The binder covers a mixed surface on pyruvate synthase from Candidatus Bathyarchaeota archaeon, where two helices lie beside an exposed strand and its neighboring loops. The helices offer hydrophobic side chains bordered by charged ones, while the strand offers backbone groups for hydrogen bonding. All structures and outcomes here are computed, with no affinity measurement behind them.

Target sequence: MELLNEIRWHGRAGQGIITVSRLLALAAITEGKHAQAFPEFGPERLGSAMKGYTRISDEPIEIHSPIYEPNIVVVVDPTLIGLVDISEGVKKEGKMILNAFKPFSERFLEELKQKNVKAFKVNATKISLRVLGNDKAANTAVLGALIKVEPLVSLNALIKVLEERFKGPILEKNIEILKMGYEEVEAIKN

Starting binder, a 66-residue minibinder: MKLTKKDRELVKEIFNVLVNKFGEENRELIKKLLDREVEKWKKDENMISDGGWDKVAQKVVKELRK

Computed backbone of the complex, before any changes:
């Protein structure tokens, strides 16, 4: 039972990393919790890798520093595994939610085991492709998977926030994608 | 300080989300509270510069739940 949840998001430019981190924080705030959402601060780099951050707590958050030791890591773009240290600083008994469309290497799985990290996977790219016809809502599917694994906010709170960001058929598809991510996430055996 | 275009869009999004969550009957109250907190944000050099929108939203929600 964590008083403060600190989440690091991994993805690439154009994958909605900052958007999804903010949607989660706003949903938490509408449920009476305290939350922050902010991008990685630092020099721009070639290669498009991006980080986003979310803090959520039932108590006021007085911290304003970057997140160095997340208890939750969410990987929207699995091609970053092996290119970026996505497990850097993750707390023991932390959780990792991974968009995954192929098996993970033995080396990666051993790393998670040594850090005592509980990992979960969802094929968010496939979900987005099936419902939307492209991969632009993989972040929404992973968001659904996240709150199944760690109920930081209700599914309904996220739907309410989505209703103000999207309209018409696009909204309906994003709600479906969110629900499918929630329903299809599964633990990775260590 | 003066809000950027992105900050104004975010404040509008927050307003709409709060009306959707707390109901149309609270629209005027939400607008009043949100406008008040945004003005505090613009004037208070000690407000969290990189997280001002989340503090604005939190204070409005706190008032609505009273």
């Amino acid at each position: 039972m964590e008083l403060l949840n600190e989440i690091r998001w991994h993805g690439r430019a154009g994958q909605g990393i900052i958007t999804v981190s903010r949607l989660l924080a706003l949903a938490a705030i509408t449920e009476g919790k305290h939350a922050q959402a902010f991008p990685e601060f630092g020099p721009e780099r070639l290669g498009s890798a991006m980080k986003g951050y979310t803090r959520i707590s039932d108590e006021p958050i007085e911290i304003h520093s970057p997140i160095y030791e997340p208890n939750i890591v969410v990987v929207v773009d699995p091609t970053l595994i092996g290119l970026v240290d996505i497990s850097e600083g993750v707390k023991k008994e932390g959780k990792m939610i991974l968009n995954a469309f192929k098996p993970f290497s033995e080396r990666f799985l051993e790393e998670l085991k040594q850090k005592n990290v509980k990992a979960f996977k969802v094929n968010a790219t496939k979900i987005s492709l099936r419902v939307l016809g492209n991969d632009k809502a993989a972040n929404t599917a992973v968001l659904g998977a996240l709150i199944k694994v760690e109920p930081l906010v209700s599914l309904n709170a996220l739907i309410k926030v989505l209703e103000e960001r999207f309209k018409g058929p696009i909204l309906e598809k994003n709600i479906e994608i969110l629900k499918m991510g929630y329903e299809e996430v599964e633990a990775i055996k260590n | 300080m003066k809000l950027t275009k992105k900050d104004r869009e975010l404040v509008k999004e927050i307003f709409n989300v709060l009306v959707n969550k707390f109901g149309e009957e609270n629209r005027e109250l939400i607008k009043k509270l949100l406008d008040r907190e945004v003005e505090k944000w613009k004037k208070d050099e000690n407000m969290i510069s990189d997280g001002g929108w989340d503090k604005v939203a939190q204070k409005v929600v706190k008032e609505l739940r009273k």

The binder docks mainly through its first and third helices. In the first, L10 rests against target R22, V17 against target L26, V161 and E164, and N20 hydrogen-bonds to target K160, E163 and E164. In the third, W53 covers target R22 and L26, while A57, Q58 and V61 gather around target I29. Each design is compared with the parent sequence, meaning the best one so far.

The first mutation is E13→A, at a glutamate in the binder's first helix that only grazes target L23 and R165. It is predicted to be harmful, and the model no longer places the binder reliably. Such light contacts explain little, though losing a negative charge near target R165 may contribute.

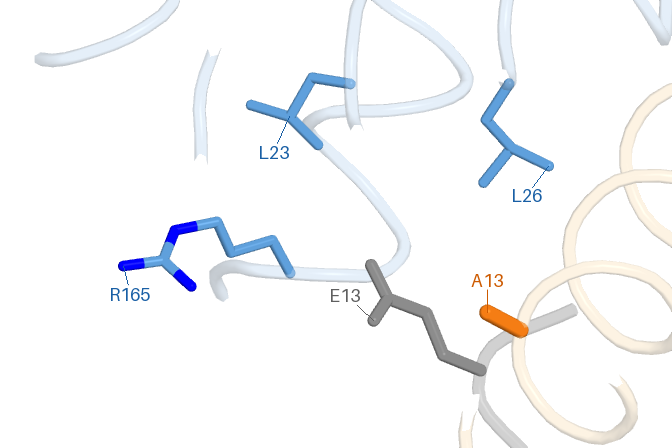
E13→A beside target L23, L26 and R165, with the old side chain in gray, the new one in orange and target residues in blue. In every panel, a dashed line is a polar contact in that particular model; only those that persist from model to model count as bonds in the text.

R65→K alters the end of the binder's third helix, where the arginine hydrogen-bonds to the backbone of target T30 and E31 and lies against target G32. The swap is computed to be unfavorable, leaving the docking uncertain. Lysine keeps the charge, which suggests that arginine's reach or its flat, hydrogen-bonding guanidinium group is what suits this spot.

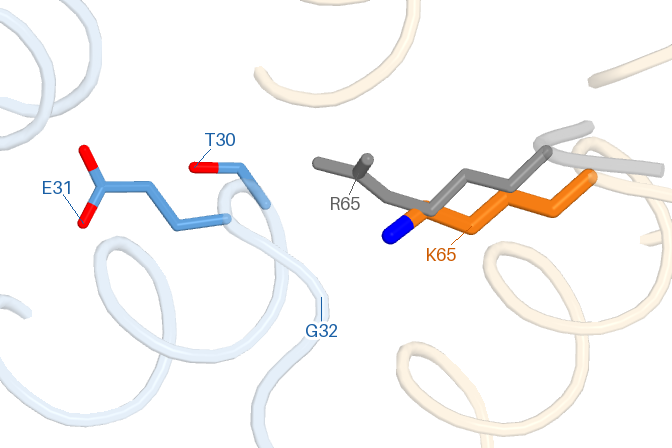
R65→K near target T30, E31 and G32.

D54→N replaces a third-helix aspartate in marginal contact with target I29, A35, Q36 and A37. This mutation is predicted to be helpful and enters the parent sequence. N54 hydrogen-bonds to the backbone of target A35, plausibly because an amide can donate to a carbonyl that a carboxylate would repel. The gain comes even though binder Q58 loses its side-chain bond to target H34, binder R65 its bond to target T30, and binder N20 its packing on target E164.

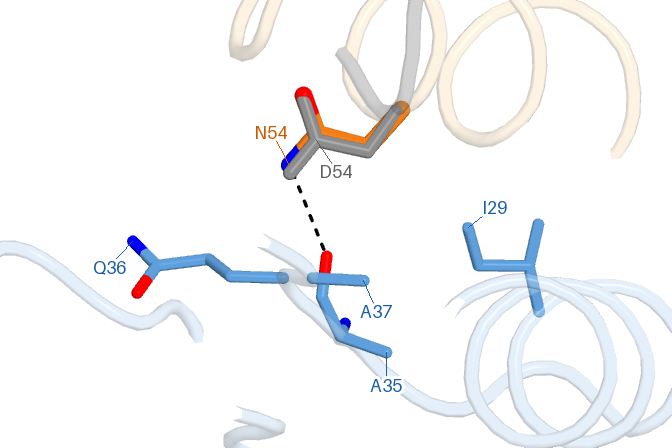
D54→N among target I29, A35, Q36 and A37.

R65→G removes the binder side chain that, in this parent, lies against target G32. The effect is computed to be strongly unfavorable, and no dependable binding arrangement emerges. Glycine leaves nothing to cover the target loop and may also fray the end of the helix.

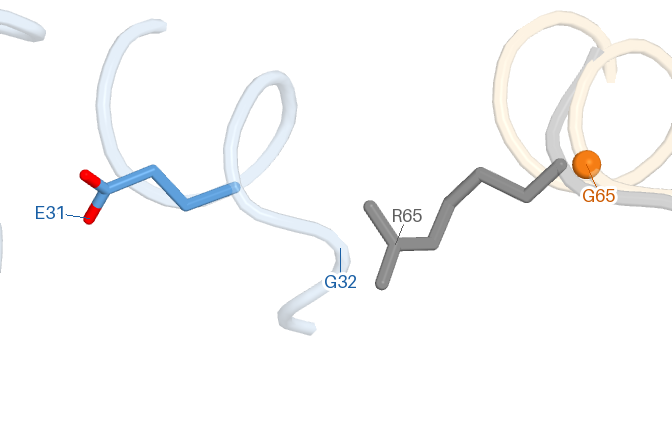
R65→G next to target E31 and G32.

The next design pairs K21→V with G51→W. Binder K21, in the first helix, touches target T30, while binder G51, near the start of the third, has no persistent contact. Together they are computed to be favorable, and both are carried forward. V21 keeps T30 and adds target K160, W51 settles against target F38, F41 and H64, and binder N54 now also packs on target A35. Burying an indole among aromatic rings is an attractive explanation, but neither mutation is tested alone, so the credit belongs to the pair.

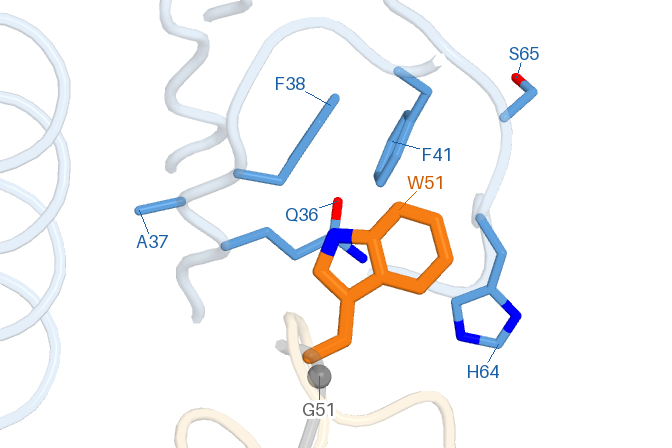
G51→W with target Q36, A37, F38, F41, H64 and S65.

D50→E lengthens the neighboring binder residue, an aspartate that just brushes target A37, P39 and F41. The prediction is that this is helpful, so E50 joins the parent sequence. It packs against target F38 and F41, while binder N54 gives up its packing on target A35. The charge is unchanged, so the extra methylene probably matters by bringing the side chain up to the rings. Glutamate also suits a helix better than aspartate.

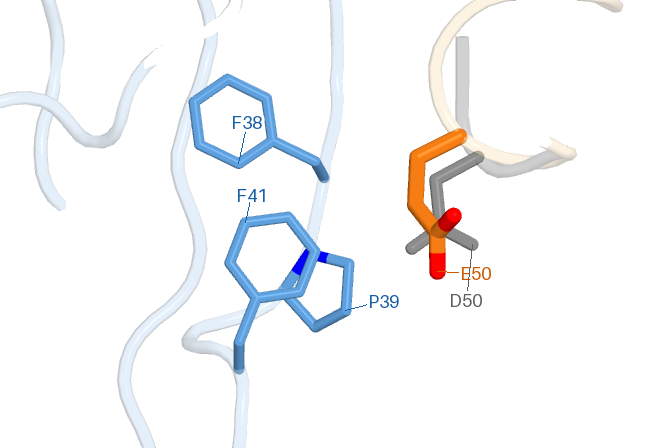
D50→E beside target F38, P39 and F41.

K6→E and N16→G come together in the binder's first helix. K6 makes no lasting contact, and N16 leans on target E164. The combination is predicted to be harmless but brings no gain, and the parent stays. E6 does not engage the target, G16 scarcely reaches target E164, and binder N20 no longer packs on that glutamate. Packing on E164 from these positions appears dispensable.

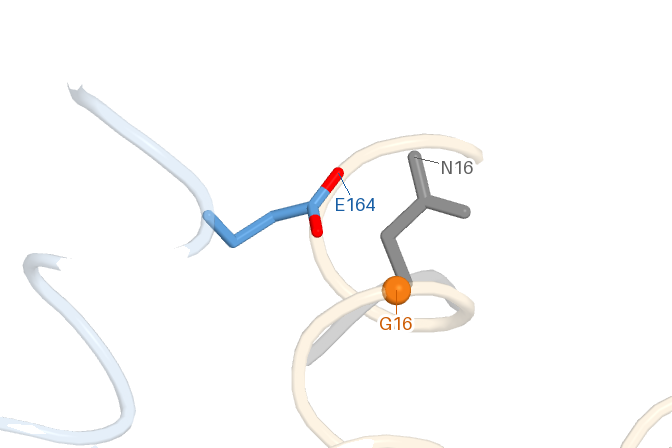
N16→G opposite target E164.

W41→L shrinks a residue in the binder's second helix that has no regular contact with the target. It is computed to be unfavorable. L41 also stays clear of the target, yet the interface shifts. Binder L10 leaves target R22, binder W53 leaves target A37, and binder N54 moves its backbone bond from target A35 to A37, while binder E50 gains a salt bridge to R22. The tryptophan may support the fold that holds the contacting helices in position.

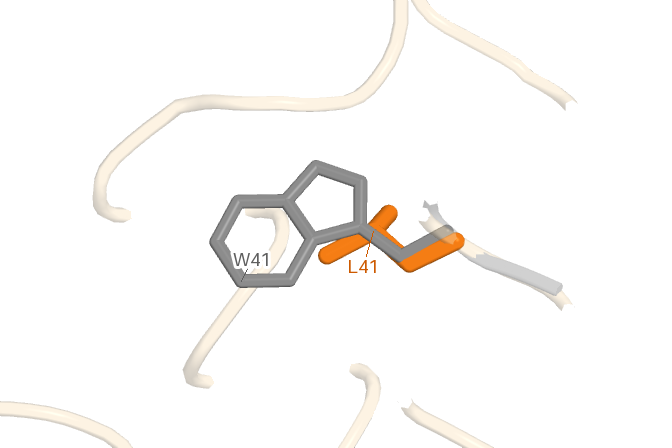
W41→L, with no target residue close enough to be drawn.

K6→E is then made alone, at the binder lysine that sits clear of the target. The charge reversal is computed to be neutral and is not kept. The glutamate finds no steady partner either, as expected of a position that mostly faces solvent.

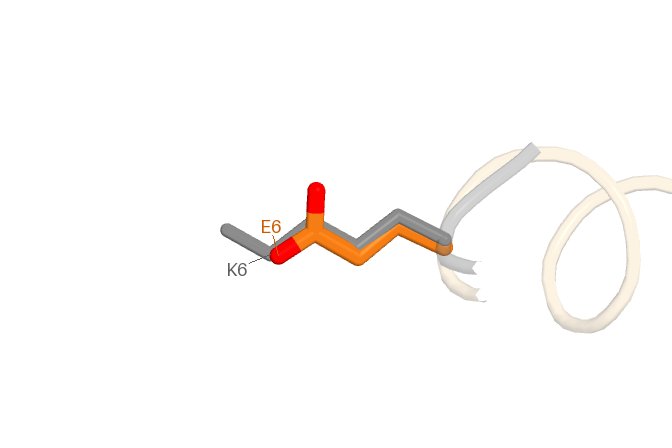
K6→E, with no target residue near enough to appear.

E13→P returns to the binder glutamate that lightly touches target L23 and R165. This substitution is predicted to be very harmful. P13 only skims target E164, and the contacts of binder L10 with target R22 and binder W53 with target A37 disappear, although binder E50 forms a salt bridge to R22. Proline lacks the backbone hydrogen a helix needs and likely distorts this one, on top of removing the charge that alanine also removes.

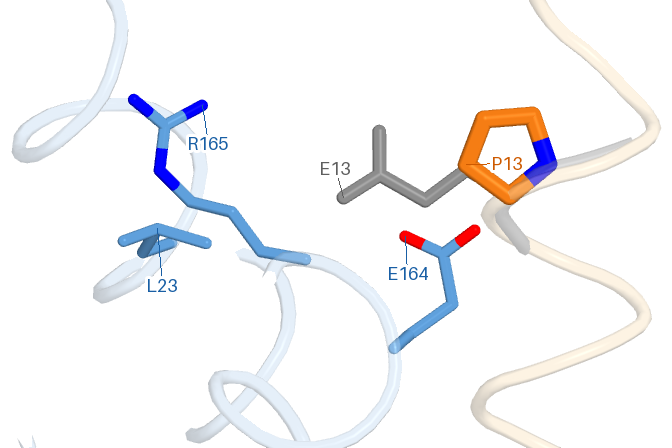
E13→P near target L23, E164 and R165.

K55→Y puts an aromatic ring in the binder's third helix, where the lysine has only a glancing contact with target H64. The result is computed to be highly unfavorable. Y55 hydrogen-bonds to target Q36 and H64 and packs on the histidine, while binder W53 loses target A37. These contacts do not readily account for so large a predicted loss, though the ring may push the helix off its preferred seat.

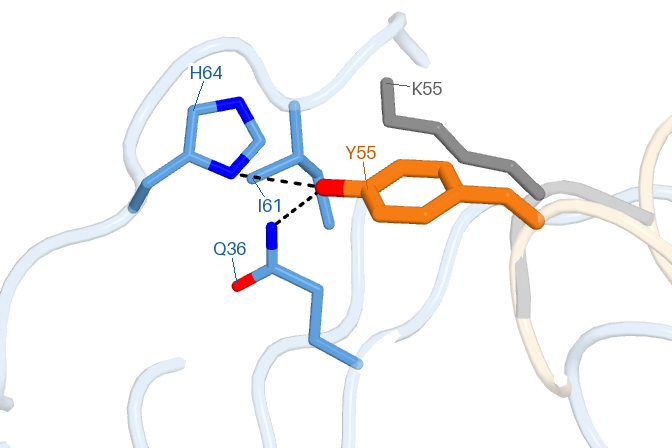
K55→Y with target Q36, I61 and H64.

A57→Q enlarges a third-helix alanine that sits directly on target I29. It is predicted to be severely harmful, and the binder's position becomes unreliable. The likely cause is fit: a methyl group lets the helix lie close to this hydrophobic surface, whereas glutamine needs more room and partners for its amide.

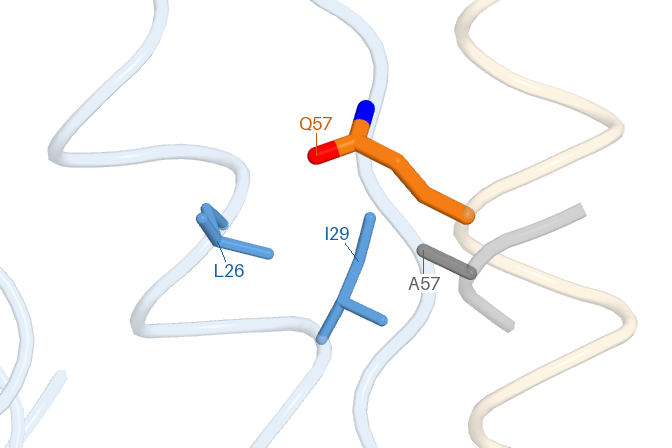
A57→Q facing target L26 and I29.

Another design combines K6→E with L10→I. Binder K6 is out of steady contact, and binder L10 lies along target R22. The pair is computed to be unfavorable. I10 still packs on R22, and salt bridges appear from binder E6 to target R22 and from binder E13 to target R165. Since K6→E alone is neutral, suspicion falls on the isoleucine, whose branching near the backbone may fit the helix less well. The added salt bridges evidently do not compensate.

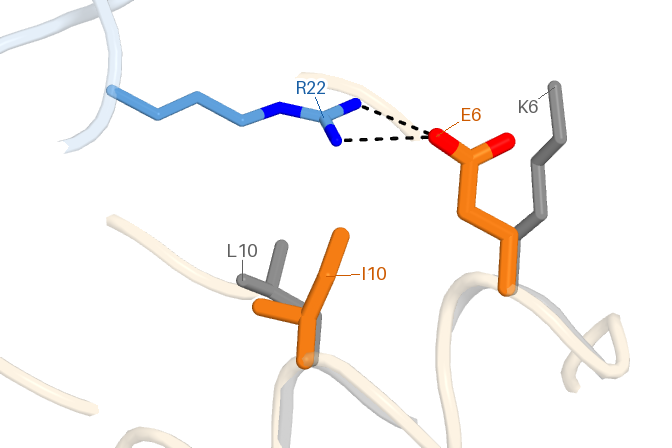
L10→I and K6→E near target R22.

D7→Q and W53→L are made together. Binder D7, in the first helix, has no stable contact, whereas binder W53 spans target R22 and A37. This design is predicted to be harmful. Neither new side chain holds a contact. Binder N54 trades its bond to target A35 for packing on target I29, and binder A57 loses I29. Leucine is probably too small to fill the indole's place, although a contribution from D7→Q cannot be excluded.

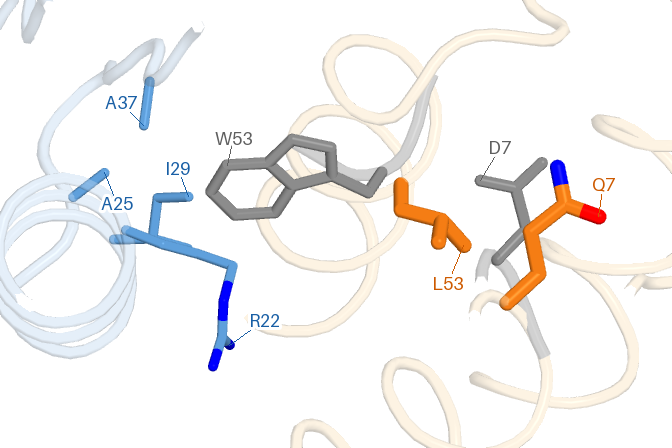
W53→L and D7→Q, with target R22, A25, I29 and A37.

R65→H places a ring where the binder's arginine rests on target G32. The computed effect is unfavorable, and H65 makes no sustained contact. Histidine seems too short to reach the loop. With lysine and glycine also falling behind, the combination of length and a guanidinium group looks important.

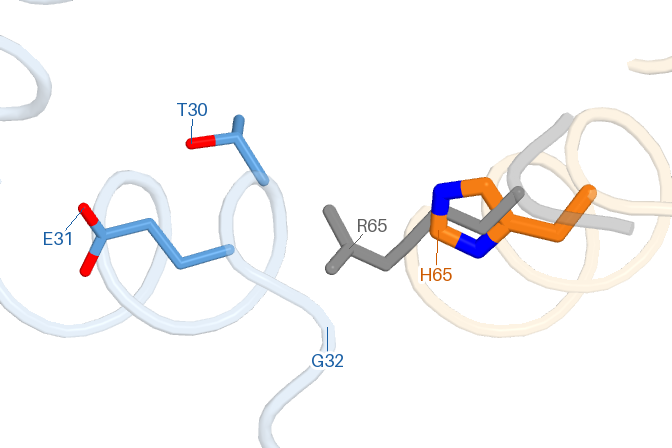
R65→H near target T30, E31 and G32.

The best design overall is the one that adds D50→E to D54→N, K21→V and G51→W. It is predicted to be far more favorable than the starting binder, and its interface is modelled with confidence.

Final sequence: MKLTKKDRELVKEIFNVLVNVFGEENRELIKKLLDREVEKWKKDENMISEWGWNKVAQKVVKELRK

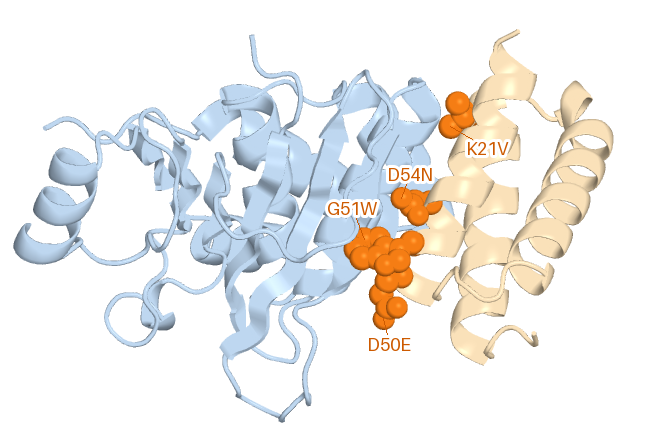
The final complex, with the target in pale blue, the binder in pale orange and the side chains that differ from the start as orange spheres.

The predictions favor a binder whose third helix follows the target's exposed strand from I29 to the aromatic patch at F38, F41 and H64. On the binder, that means a small A57 against target I29, supported by Q58 and V61, and amides at 54 and 58 to bond to the backbone of target A35. It also means a broad W53 over target R22 and A37, a glutamate at 50 long enough to reach the phenylalanines, and arginine at 65 against target G32. Binder W51, which ends up against target Q36, F38 and H64, is favored together with binder V21 on target T30 and K160. The first helix completes the interface, with L10 on target R22, V17 on target L26 and V161, and N20 bonded to target K160 and E163, while binder positions 6 and 16 appear tolerant.

The predictions argue against enlarging binder A57, putting tyrosine at 55, replacing E13 with alanine or proline, or shortening R65. Leucine in place of binder W41 is disfavored even though it lies away from the target, and the same is likely true of leucine at 53 and isoleucine at 10. Extra hydrogen bonds and salt bridges appear in several weaker designs, so they are worth pursuing only where the existing fit is preserved.